# Side-chain replacements in a minibinder for a Chloroflexota SGNH domain-containing protein

The target was an SGNH domain-containing protein from a Chloroflexota bacterium.

Target sequence: MIFLVGRYTAIEGIKFNKNHVGESKLQYLNRPIPTTREQKQRDYRDSVIEMFEIVTKIPRAKIVFVYQTPELPFKLEYCISRNLMGEATGCAIPRADQDEFFSQYRNIVDEVLKEYPQVDTIDPLKTFCDDEKCYAARDGQLLYDDDIHVNILGAQLVMEGVTERYP

Starting binder: KLKITVILWFNFDTSQMKKEIKQGKKKAFYAFKLYTKFNPKKKYKLEIDKSRTKTGGIKVTLTIWEV

Predicted structure:
């Protein structure tokens, strides 16, 4: 069984947390650096196609694509501070904002996935979110180590559906 | 004996790759724990392979199994 996992919103080097200190550098090997948004999107789409071509040719492998976990538009410390101030819902993001942030990569990935119906998917938004919000904490426990990366509890929440689906 | 494989696919090189590999290890270990009913009294092997892709990305393959 093979799980495909990644941070797929890196197509533009854009972070959801606009206050995040640090620069994501994109390096292109054996390819020109794209100068337009359209060329960046084609390069991303080509990389997604290559990924699915390589993994679907592995004999007798069950392929499961895992969509990216929610990304926080704020530093995790902000979530901790709001908890101390009695704002328990401060560790959540509006679902619509999360959906908008993911829209570009999901549109490309979902289009490519139509050509690979043998690939199963796991969508963390189904377990991290309801219709209104995506949560960075559950039952008073954080699900994240920083604004991008889940902790062990968050990883558990991503993978809870696996044993039910593949006994 | 069952193998759990997690493939991290970086569409481009990123300065955050070390953190993403650490994240991938957490997910791989937890998937292995849930799916295989992990027993800490047994021996397990973790294998990590990194390679470049044709489109200029990086593929990191993490494989866990009982020895």
């Amino acid at each position: 069984m093979i799980f495909l996992v990644g941070r797929y919103t890196a197509i533009e080097g854009i972070k959801f947390n606009k206050n995040h200190v640090g620069e994501s550098k994109l390096q292109y090997l054996n390819r020109p650096i794209p100068t337009t948004r359209e060329q960046k999107q084609r390069d991303y789409r080509d990389s997604v196609i290559e990924m699915f071509e390589i993994v679907t040719k592995i004999p007798r492998a069950k392929i499961v694509f895992v969509y990216q976990t929610p990304e926080l538009p704020f530093k995790l410390e902000y979530c901790i501070s709001r908890n101390l101030m009695g704002e328990a819902t401060g560790c959540a993001i509006p679902r619509a904002d999360q959906d908008e942030f993911f829209s570009q990569y999901r549109n490309i990935v979902d289009e490519v996935l139509k050509e690979y119906p043998q690939v199963d998917t796991i969508d963390p938004l189904k377990t991290f979110c309801d219709d209104e919000k995506c949560y960075a904490a559950r039952d008073g426990q954080l699900l994240y180590d920083d604004d991008i990366h889940v902790n062990i509890l968050g990883a558990q929440l991503v993978m809870e559906g696996v044993t039910e689906r593949y006994p | 004996k069952l193998k759990i494989t997690v493939i991290l696919w970086f569409n481009f090189d990123t300065s955050q790759m070390k953190k993403e590999i650490k994240q991938g290890k957490k997910k791989a270990f937890y998937a292995f724990k849930l799916y295989t009913k992990f027993n800490p009294k047994k021996k397990y092997k973790l294998e990590i392979d990194k390679s470049r892709t044709k489109t200029g990305g990086i593929k990191v393959t993490l494989t866990i199994w009982e020895v």

Every structure and outcome here reflects how a prediction model saw the interface, and none was measured in a laboratory.

## The binder's loops

The first mutant was D13P+T55R, with both replacements in binder loops. D13 had rested against the target's Q27, while T55 had lain against D46, S47 and E50 on a target helix, hydrogen bonding to E50. The modelled interface improved greatly, and both replacements were carried forward. P13 only grazed the target's K25 and L29. R55 formed salt bridges with the target's D43 and D46 and a hydrogen bond to S47, despite lying near the positive R31. A long, basic side chain plausibly suited this acidic helix, although the paired change left the credit uncertain.

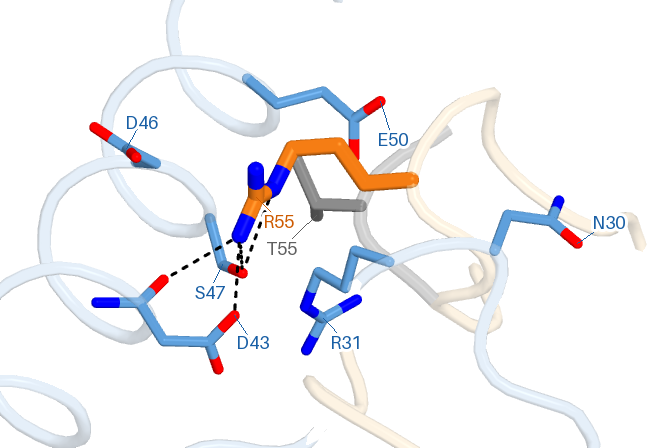
T55R, with the old side chain in gray, the new one in orange and target residues, including D43, D46, S47 and E50, in blue. In every panel, a dashed line is a polar contact in that particular model; only those that persist from model to model count as bonds in the text.

R55S shortened the arginine that had stretched along the target's R31, D46 and E50 and reached D43. This mutant was inferior by the score, so R55 stayed. Serine kept the backbone hydrogen bonds to R31 and E50, but gave up the salt bridges and much of the packing. Lost charge, lost reach or both could have been responsible.

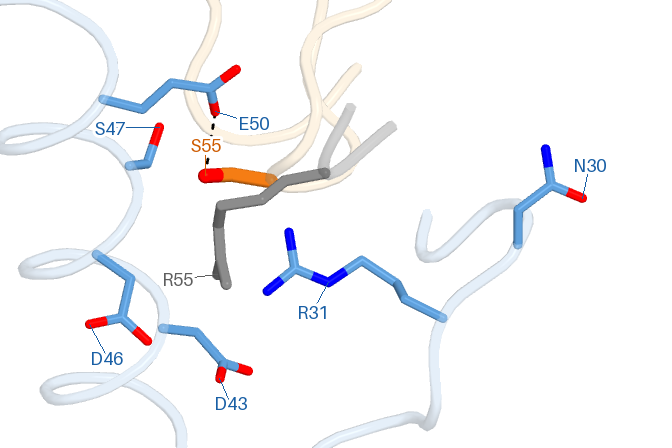
R55S near the target's R31, D43, D46, S47 and E50.

## The middle and end of the binder's helix

Q23V altered a helix residue that had leaned on H149 in a target loop. The predicted effect was negative, and glutamine was retained. Valine still touched H149, so the contacts offered little explanation. Its branching close to the backbone, which helices generally accommodate less well, may have contributed.

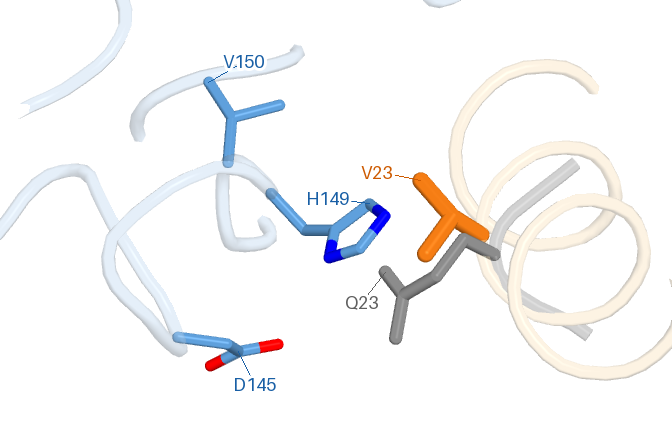
Q23V beside the target's D145, H149 and V150.

One helical turn along, K27F replaced a lysine that had contacted V5 on a target strand. The mutant was expected to be a stronger binder and became the best design so far. F27 kept V5 and also reached the target's V150 and the helix residues A155, V158 and M159. All are nonpolar, so an aromatic ring probably filled this patch better than a flexible chain with a charged tip.

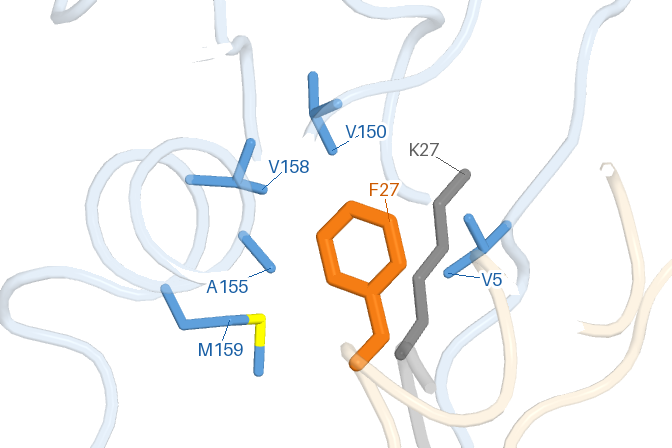
K27F among the target's V5, V150, A155, V158 and M159.

Y35K changed the end of the binder's helix, where tyrosine had nestled against the target's M1, T163 and Y166 and hydrogen bonded to the backbone of V162 and Y166. The modelled interface deteriorated sharply, and Y35 was kept. Lysine made hydrogen bonds to the backbone of the target's Y166 and P167 but lost the packing. Polar contacts alone apparently could not stand in for the ring.

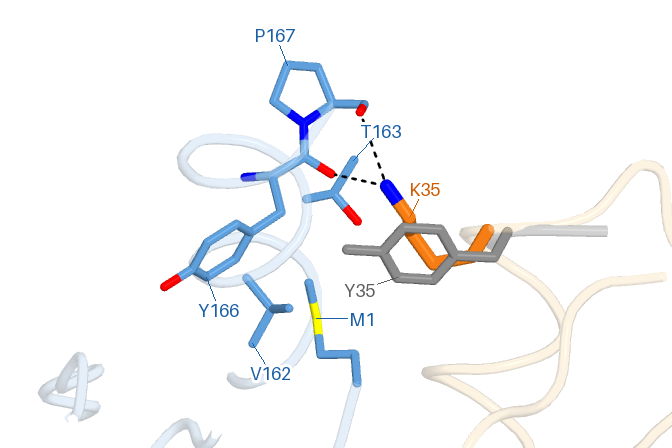
Y35K near the target's M1, V162, T163, Y166 and P167.

## The start of the helix and the first strand

Q16S+E20K changed two binder helix residues that had both touched the target's H149, with E20 also hydrogen bonding to it. By the score, the pair was far inferior to the best design so far and was dropped. Neither S16 nor K20 held a consistent contact with the target. Releasing H149 was a likely cause, but the two replacements could not be judged separately.

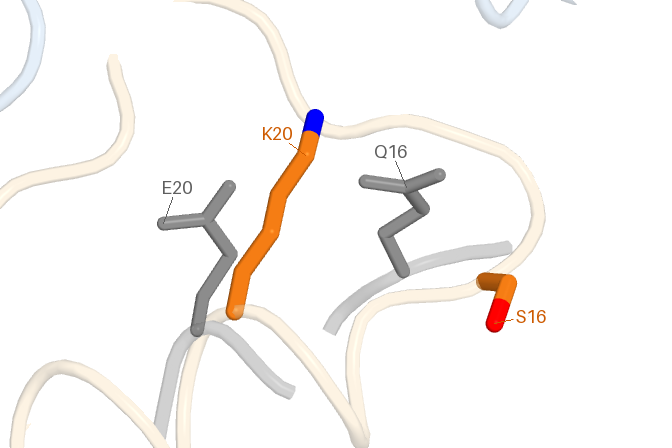
Q16S+E20K, with the old binder laid onto the new pose and no target residue near enough to be drawn.

I7L+L8A fell in the binder's first strand, which paired with the target's N-terminal strand. I7 had made backbone hydrogen bonds with the target's F3 and V5 while touching I2 and L4, and L8 had covered V5. A much weaker binder was predicted, and neither replacement was kept. L7 preserved the backbone pairing but traded the target's I2 for V55, and A8 scarcely reached V5. Poorer side-chain packing along the paired strands may have accounted for the loss.

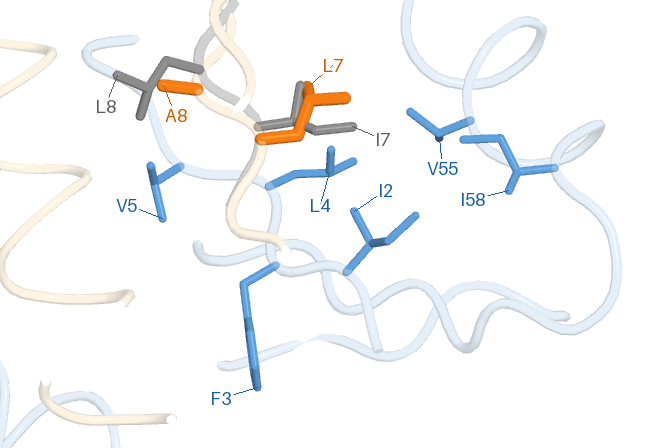
I7L+L8A alongside the target's I2, F3, L4, V5 and V55.

T14N replaced a binder loop threonine that had hydrogen bonded to the target's E23. The score was essentially unchanged, and T14 remained. Asparagine found no lasting partner on the target, which suggested that this loop-to-loop hydrogen bond had contributed little.

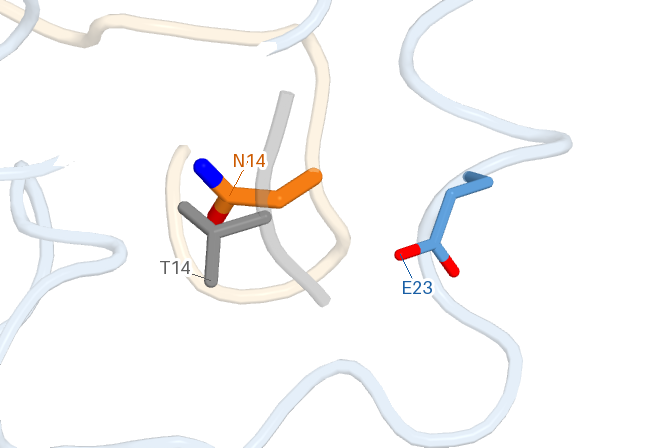
T14N and the target's E23.

L8W enlarged the strand leucine that had sat against the target's V5. Its predicted effect was strongly negative, leaving L8 in place. Tryptophan touched both V5 and G6 of the target, but the binder's V6 lost V5 and its F12 lost I11. The bulky ring may have disturbed the fit of its neighbours, costing more than it added.

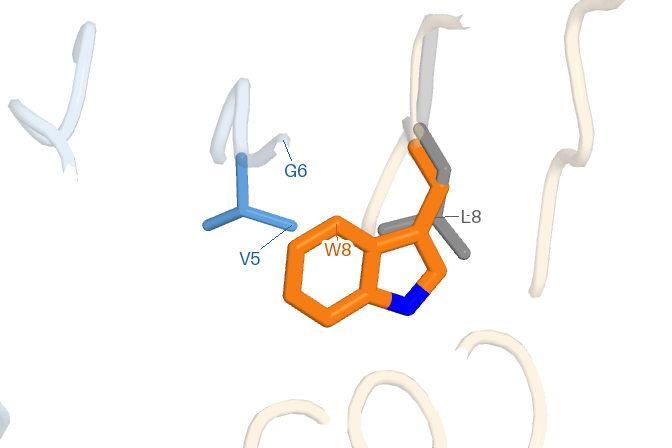
L8W next to the target's V5 and G6.

## Across the helix and the strands

E20K+A31Q combined two replacements in the binder's helix. E20 had hydrogen bonded to the target's H149, and A31 had only brushed F3 and M159. The modelled interface deteriorated markedly, and the pair was set aside. K20 lost H149 and lay near the target's R7, another positive charge, while Q31 settled against M159. Repulsion at position 20 or a polar amide in a nonpolar site at position 31 could each have been costly.

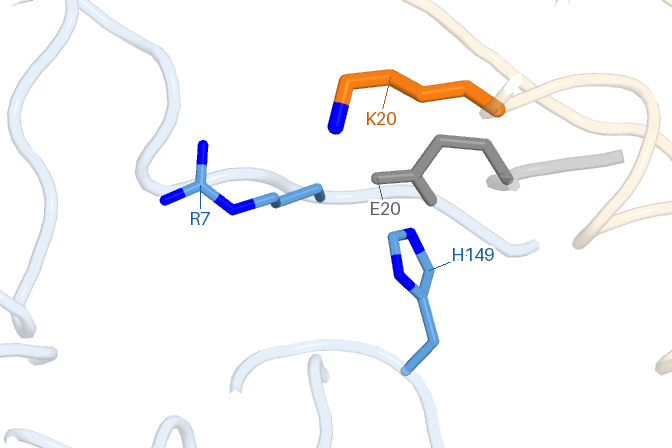
E20K near the target's R7 and H149.

E20K+R52K again replaced the binder's H149 partner, this time along with a second-strand arginine that had made only glancing contact with the target's L29. This mutant was expected to bind more weakly and was not adopted. K52 rested against L29, while K20 had no stable partner. Every mutant containing E20K had lost that residue's bond to H149 and fared worse, which pointed to glutamate as useful, though E20K was never tested alone.

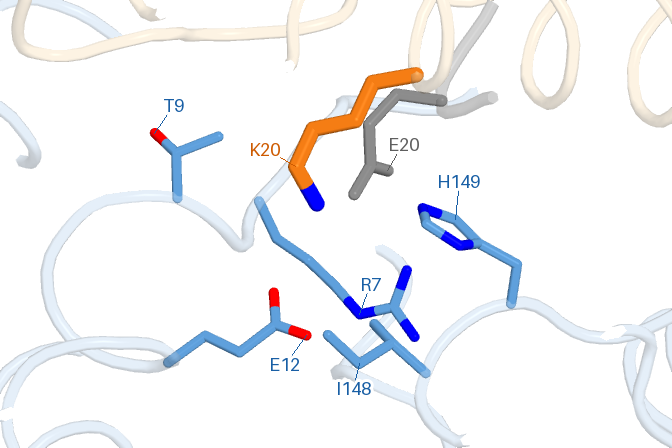
E20K with the target's R7, T9, E12, I148 and H149.

V6Y+L8N replaced two residues of the binder's first strand that had flanked the target's V5. The result was far inferior by the score and was discarded. The binder moved to a different pose, with Y6 against the target's V5 and G6 and N8 just skimming A10. The binder's T5 also lost its backbone pairing with the target's M1. Together with the other mutants at position 8, this suggested a need for medium-sized nonpolar side chains here, although Y6 could have shared the blame.

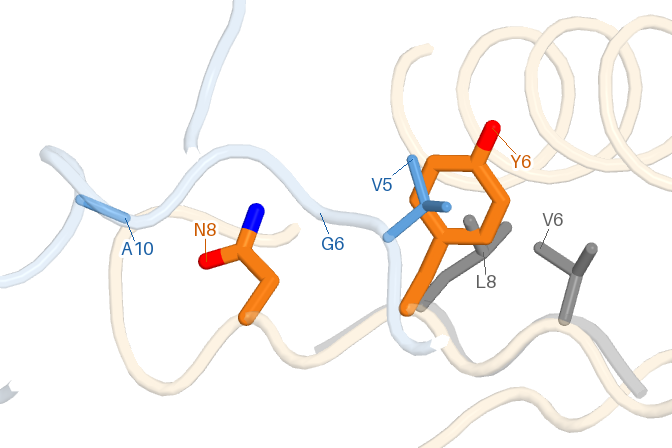
V6Y+L8N near the target's V5, G6 and A10, with the old binder laid onto the new pose.

K3E reversed a charge near the start of the same binder strand, where lysine had been in marginal contact with the target's M1. The predicted effect was negative, so K3 stayed. Glutamate was just as marginal, and its contacts did not explain the result.

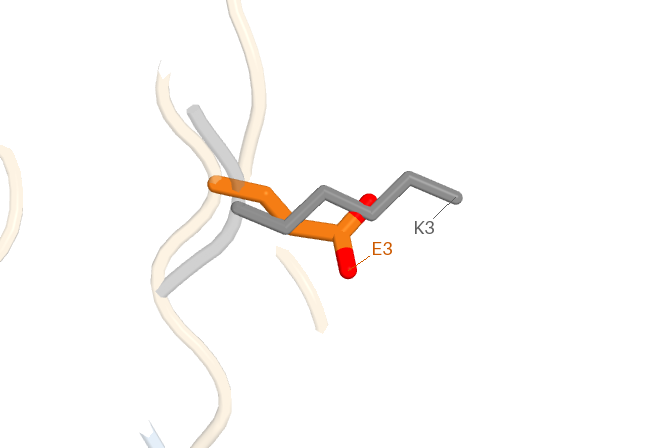
K3E, with no target residue close enough to be shown.

## The helix face and the loops beside the target's helices

A31L lengthened the binder helix residue that had fallen just short of firm contact with the target's F3 and M159. The modelled interface improved, making this mutant the best design so far. Leucine fitted against both residues, a turn away from the binder's F27. It probably filled a nonpolar gap between the target's strand and helix. Glutamine had reached only M159 from this position, though in a mutant that also carried E20K.

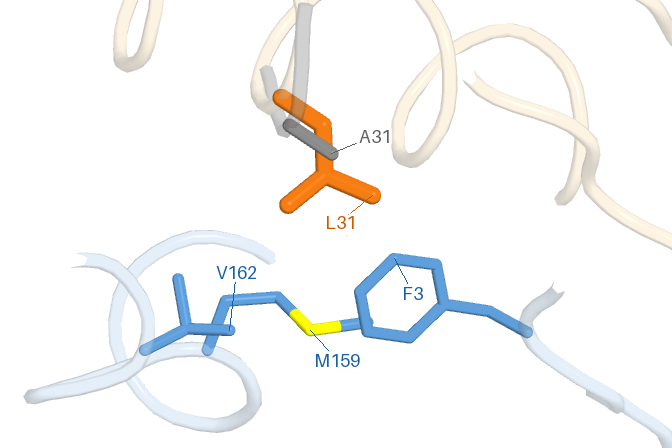
A31L facing the target's F3, M159 and V162.

Y30F removed the hydroxyl from a binder helix tyrosine that had lain across the target's Q156 and M159. The mutant was expected to be a weaker binder, and Y30 was retained. Phenylalanine kept those contacts and added the target's I152 and A155, so its own packing did not account for the decline. The hydroxyl may have suited the polar Q156, to which Y30 had hydrogen bonded in the starting design, but that bond was not seen in the best design so far.

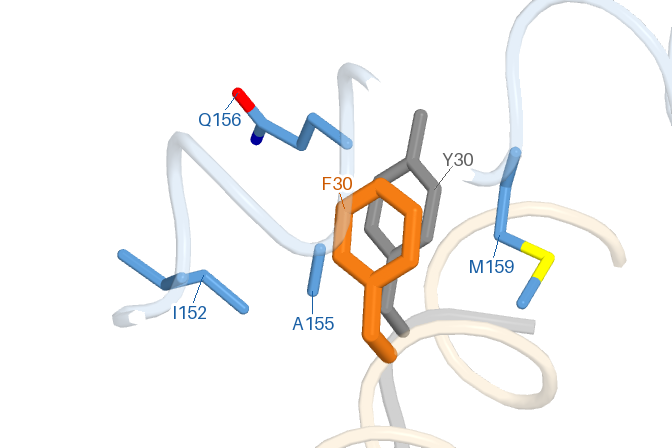
Y30F against the target's I152, A155, Q156 and M159.

R55M replaced the binder loop arginine, which had lain along the target's R31, D46 and E50, with a salt bridge to D43 and a hydrogen bond to S47. The predicted effect was about neutral, and R55 stayed. Methionine lost those polar side-chain interactions but covered R31, D46, S47 and E50 and kept the backbone bond to E50. Since serine had fared worse, length probably mattered more than charge. Removing the repulsion from R31 may also have offset the lost salt bridge.

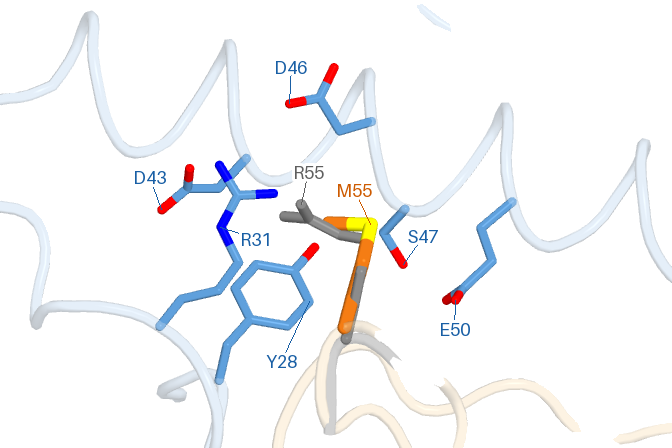
R55M near the target's R31, D43, D46, S47 and E50.

Y35A cut back the binder tyrosine that had touched the target's T163 and Y166 and hydrogen bonded to the backbone of V162 and Y166. A severe deterioration of the modelled interface followed, and the replacement was rejected. Alanine made no persistent contact. With the lysine result, this suggested that the ring anchored the end of the binder's helix.

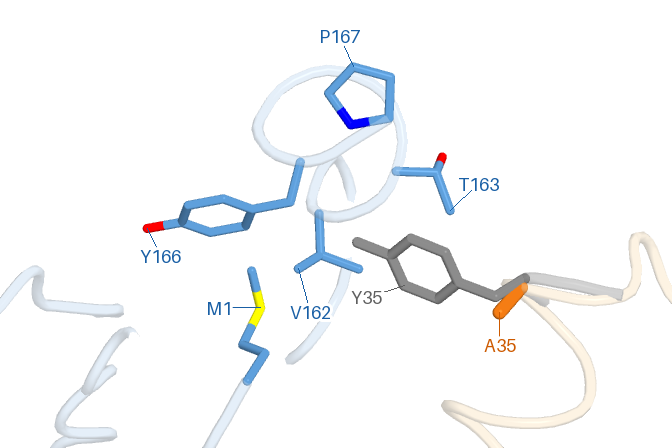
Y35A near the target's M1, V162, T163, Y166 and P167.

F12Y+Y30F added a hydroxyl in a binder loop and removed one from the helix. F12 had touched the target's L26, and Y30 had touched Q156 and M159. The pair was inferior by the score and was not carried forward. Y12 contacted the target's K25 instead of L26, while F30 again spread onto I152 and A155. Y30F had been unfavorable by itself, so little could be concluded about F12Y.

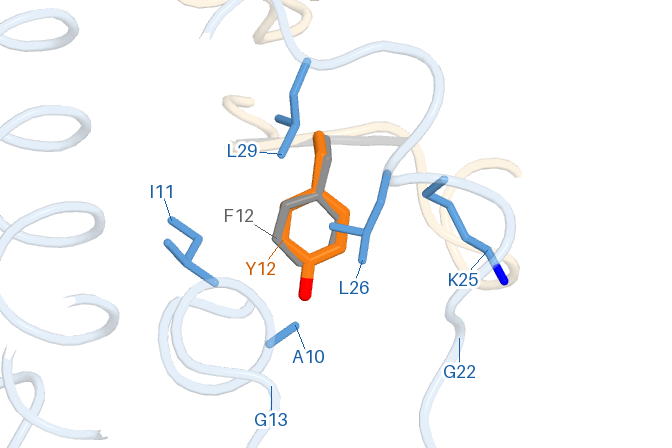
F12Y among the target's I11, K25, L26 and L29.

L31I exchanged the binder leucine lying against the target's F3 and M159 for its isomer. The modelled interface held about level, and L31 was kept. Isoleucine reached the same residues, suggesting that nonpolar bulk counted for more here than the exact branching.

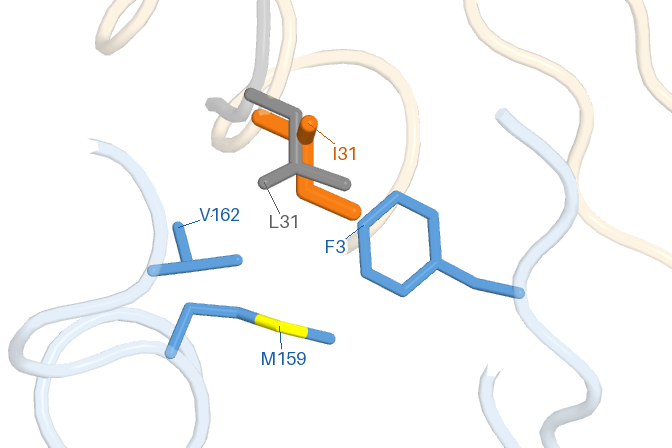
L31I beside the target's F3, M159 and V162.

## The resulting design

The best design overall carried D13P+K27F+A31L+T55R. It was far superior to the starting binder by the score, and its interface was predicted with confidence.

Its sequence: KLKITVILWFNFPTSQMKKEIKQGKKFAFYLFKLYTKFNPKKKYKLEIDKSRTKRGGIKVTLTIWEV

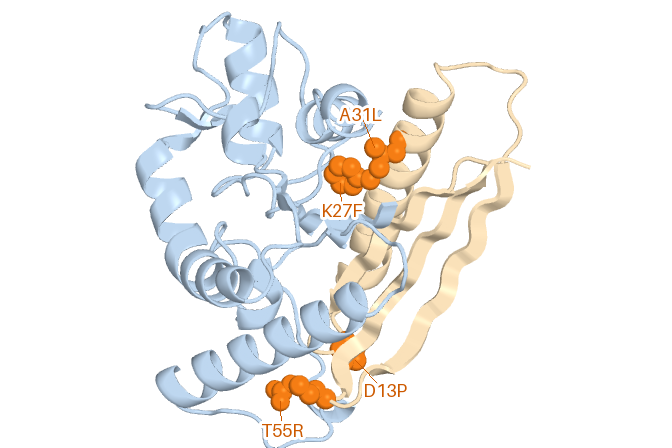
The whole final complex, with the target in pale blue, the binder in pale orange and the side chains that differ from the start as orange spheres.

## What the predictions favored for this target

The predictions favored a binder strand paired with the target's M1 to V5 through the backbones of T5 and I7, with the medium-sized nonpolar side chains of V6, I7 and L8 alongside. Tryptophan at binder position 8 was strongly disfavored, as were the paired replacements that made it small or polar.

On the binder's helix, they favored phenylalanine at 27 for the target's nonpolar patch around V5, V150, V158 and M159, and leucine or isoleucine at 31 against F3 and M159. Tyrosine was preferred to phenylalanine at 30. At 35, tyrosine was strongly preferred to lysine or alanine, probably because it both packed against the target and bonded to its backbone. Near the target's H149, the results supported keeping the binder's Q23 and, less directly, E20, while avoiding lysine at 20.

Against the target's acidic helix from D43 to E50, binder position 55 did best with a long side chain, either arginine or methionine. Binder position 14 tolerated losing its hydrogen bond, whereas glutamate at 3 was disfavored for no visible reason. Touching more target residues was not enough, as L8W and Y30F showed. The clearest gains from single replacements came from filling nonpolar space that lysine or alanine had left open.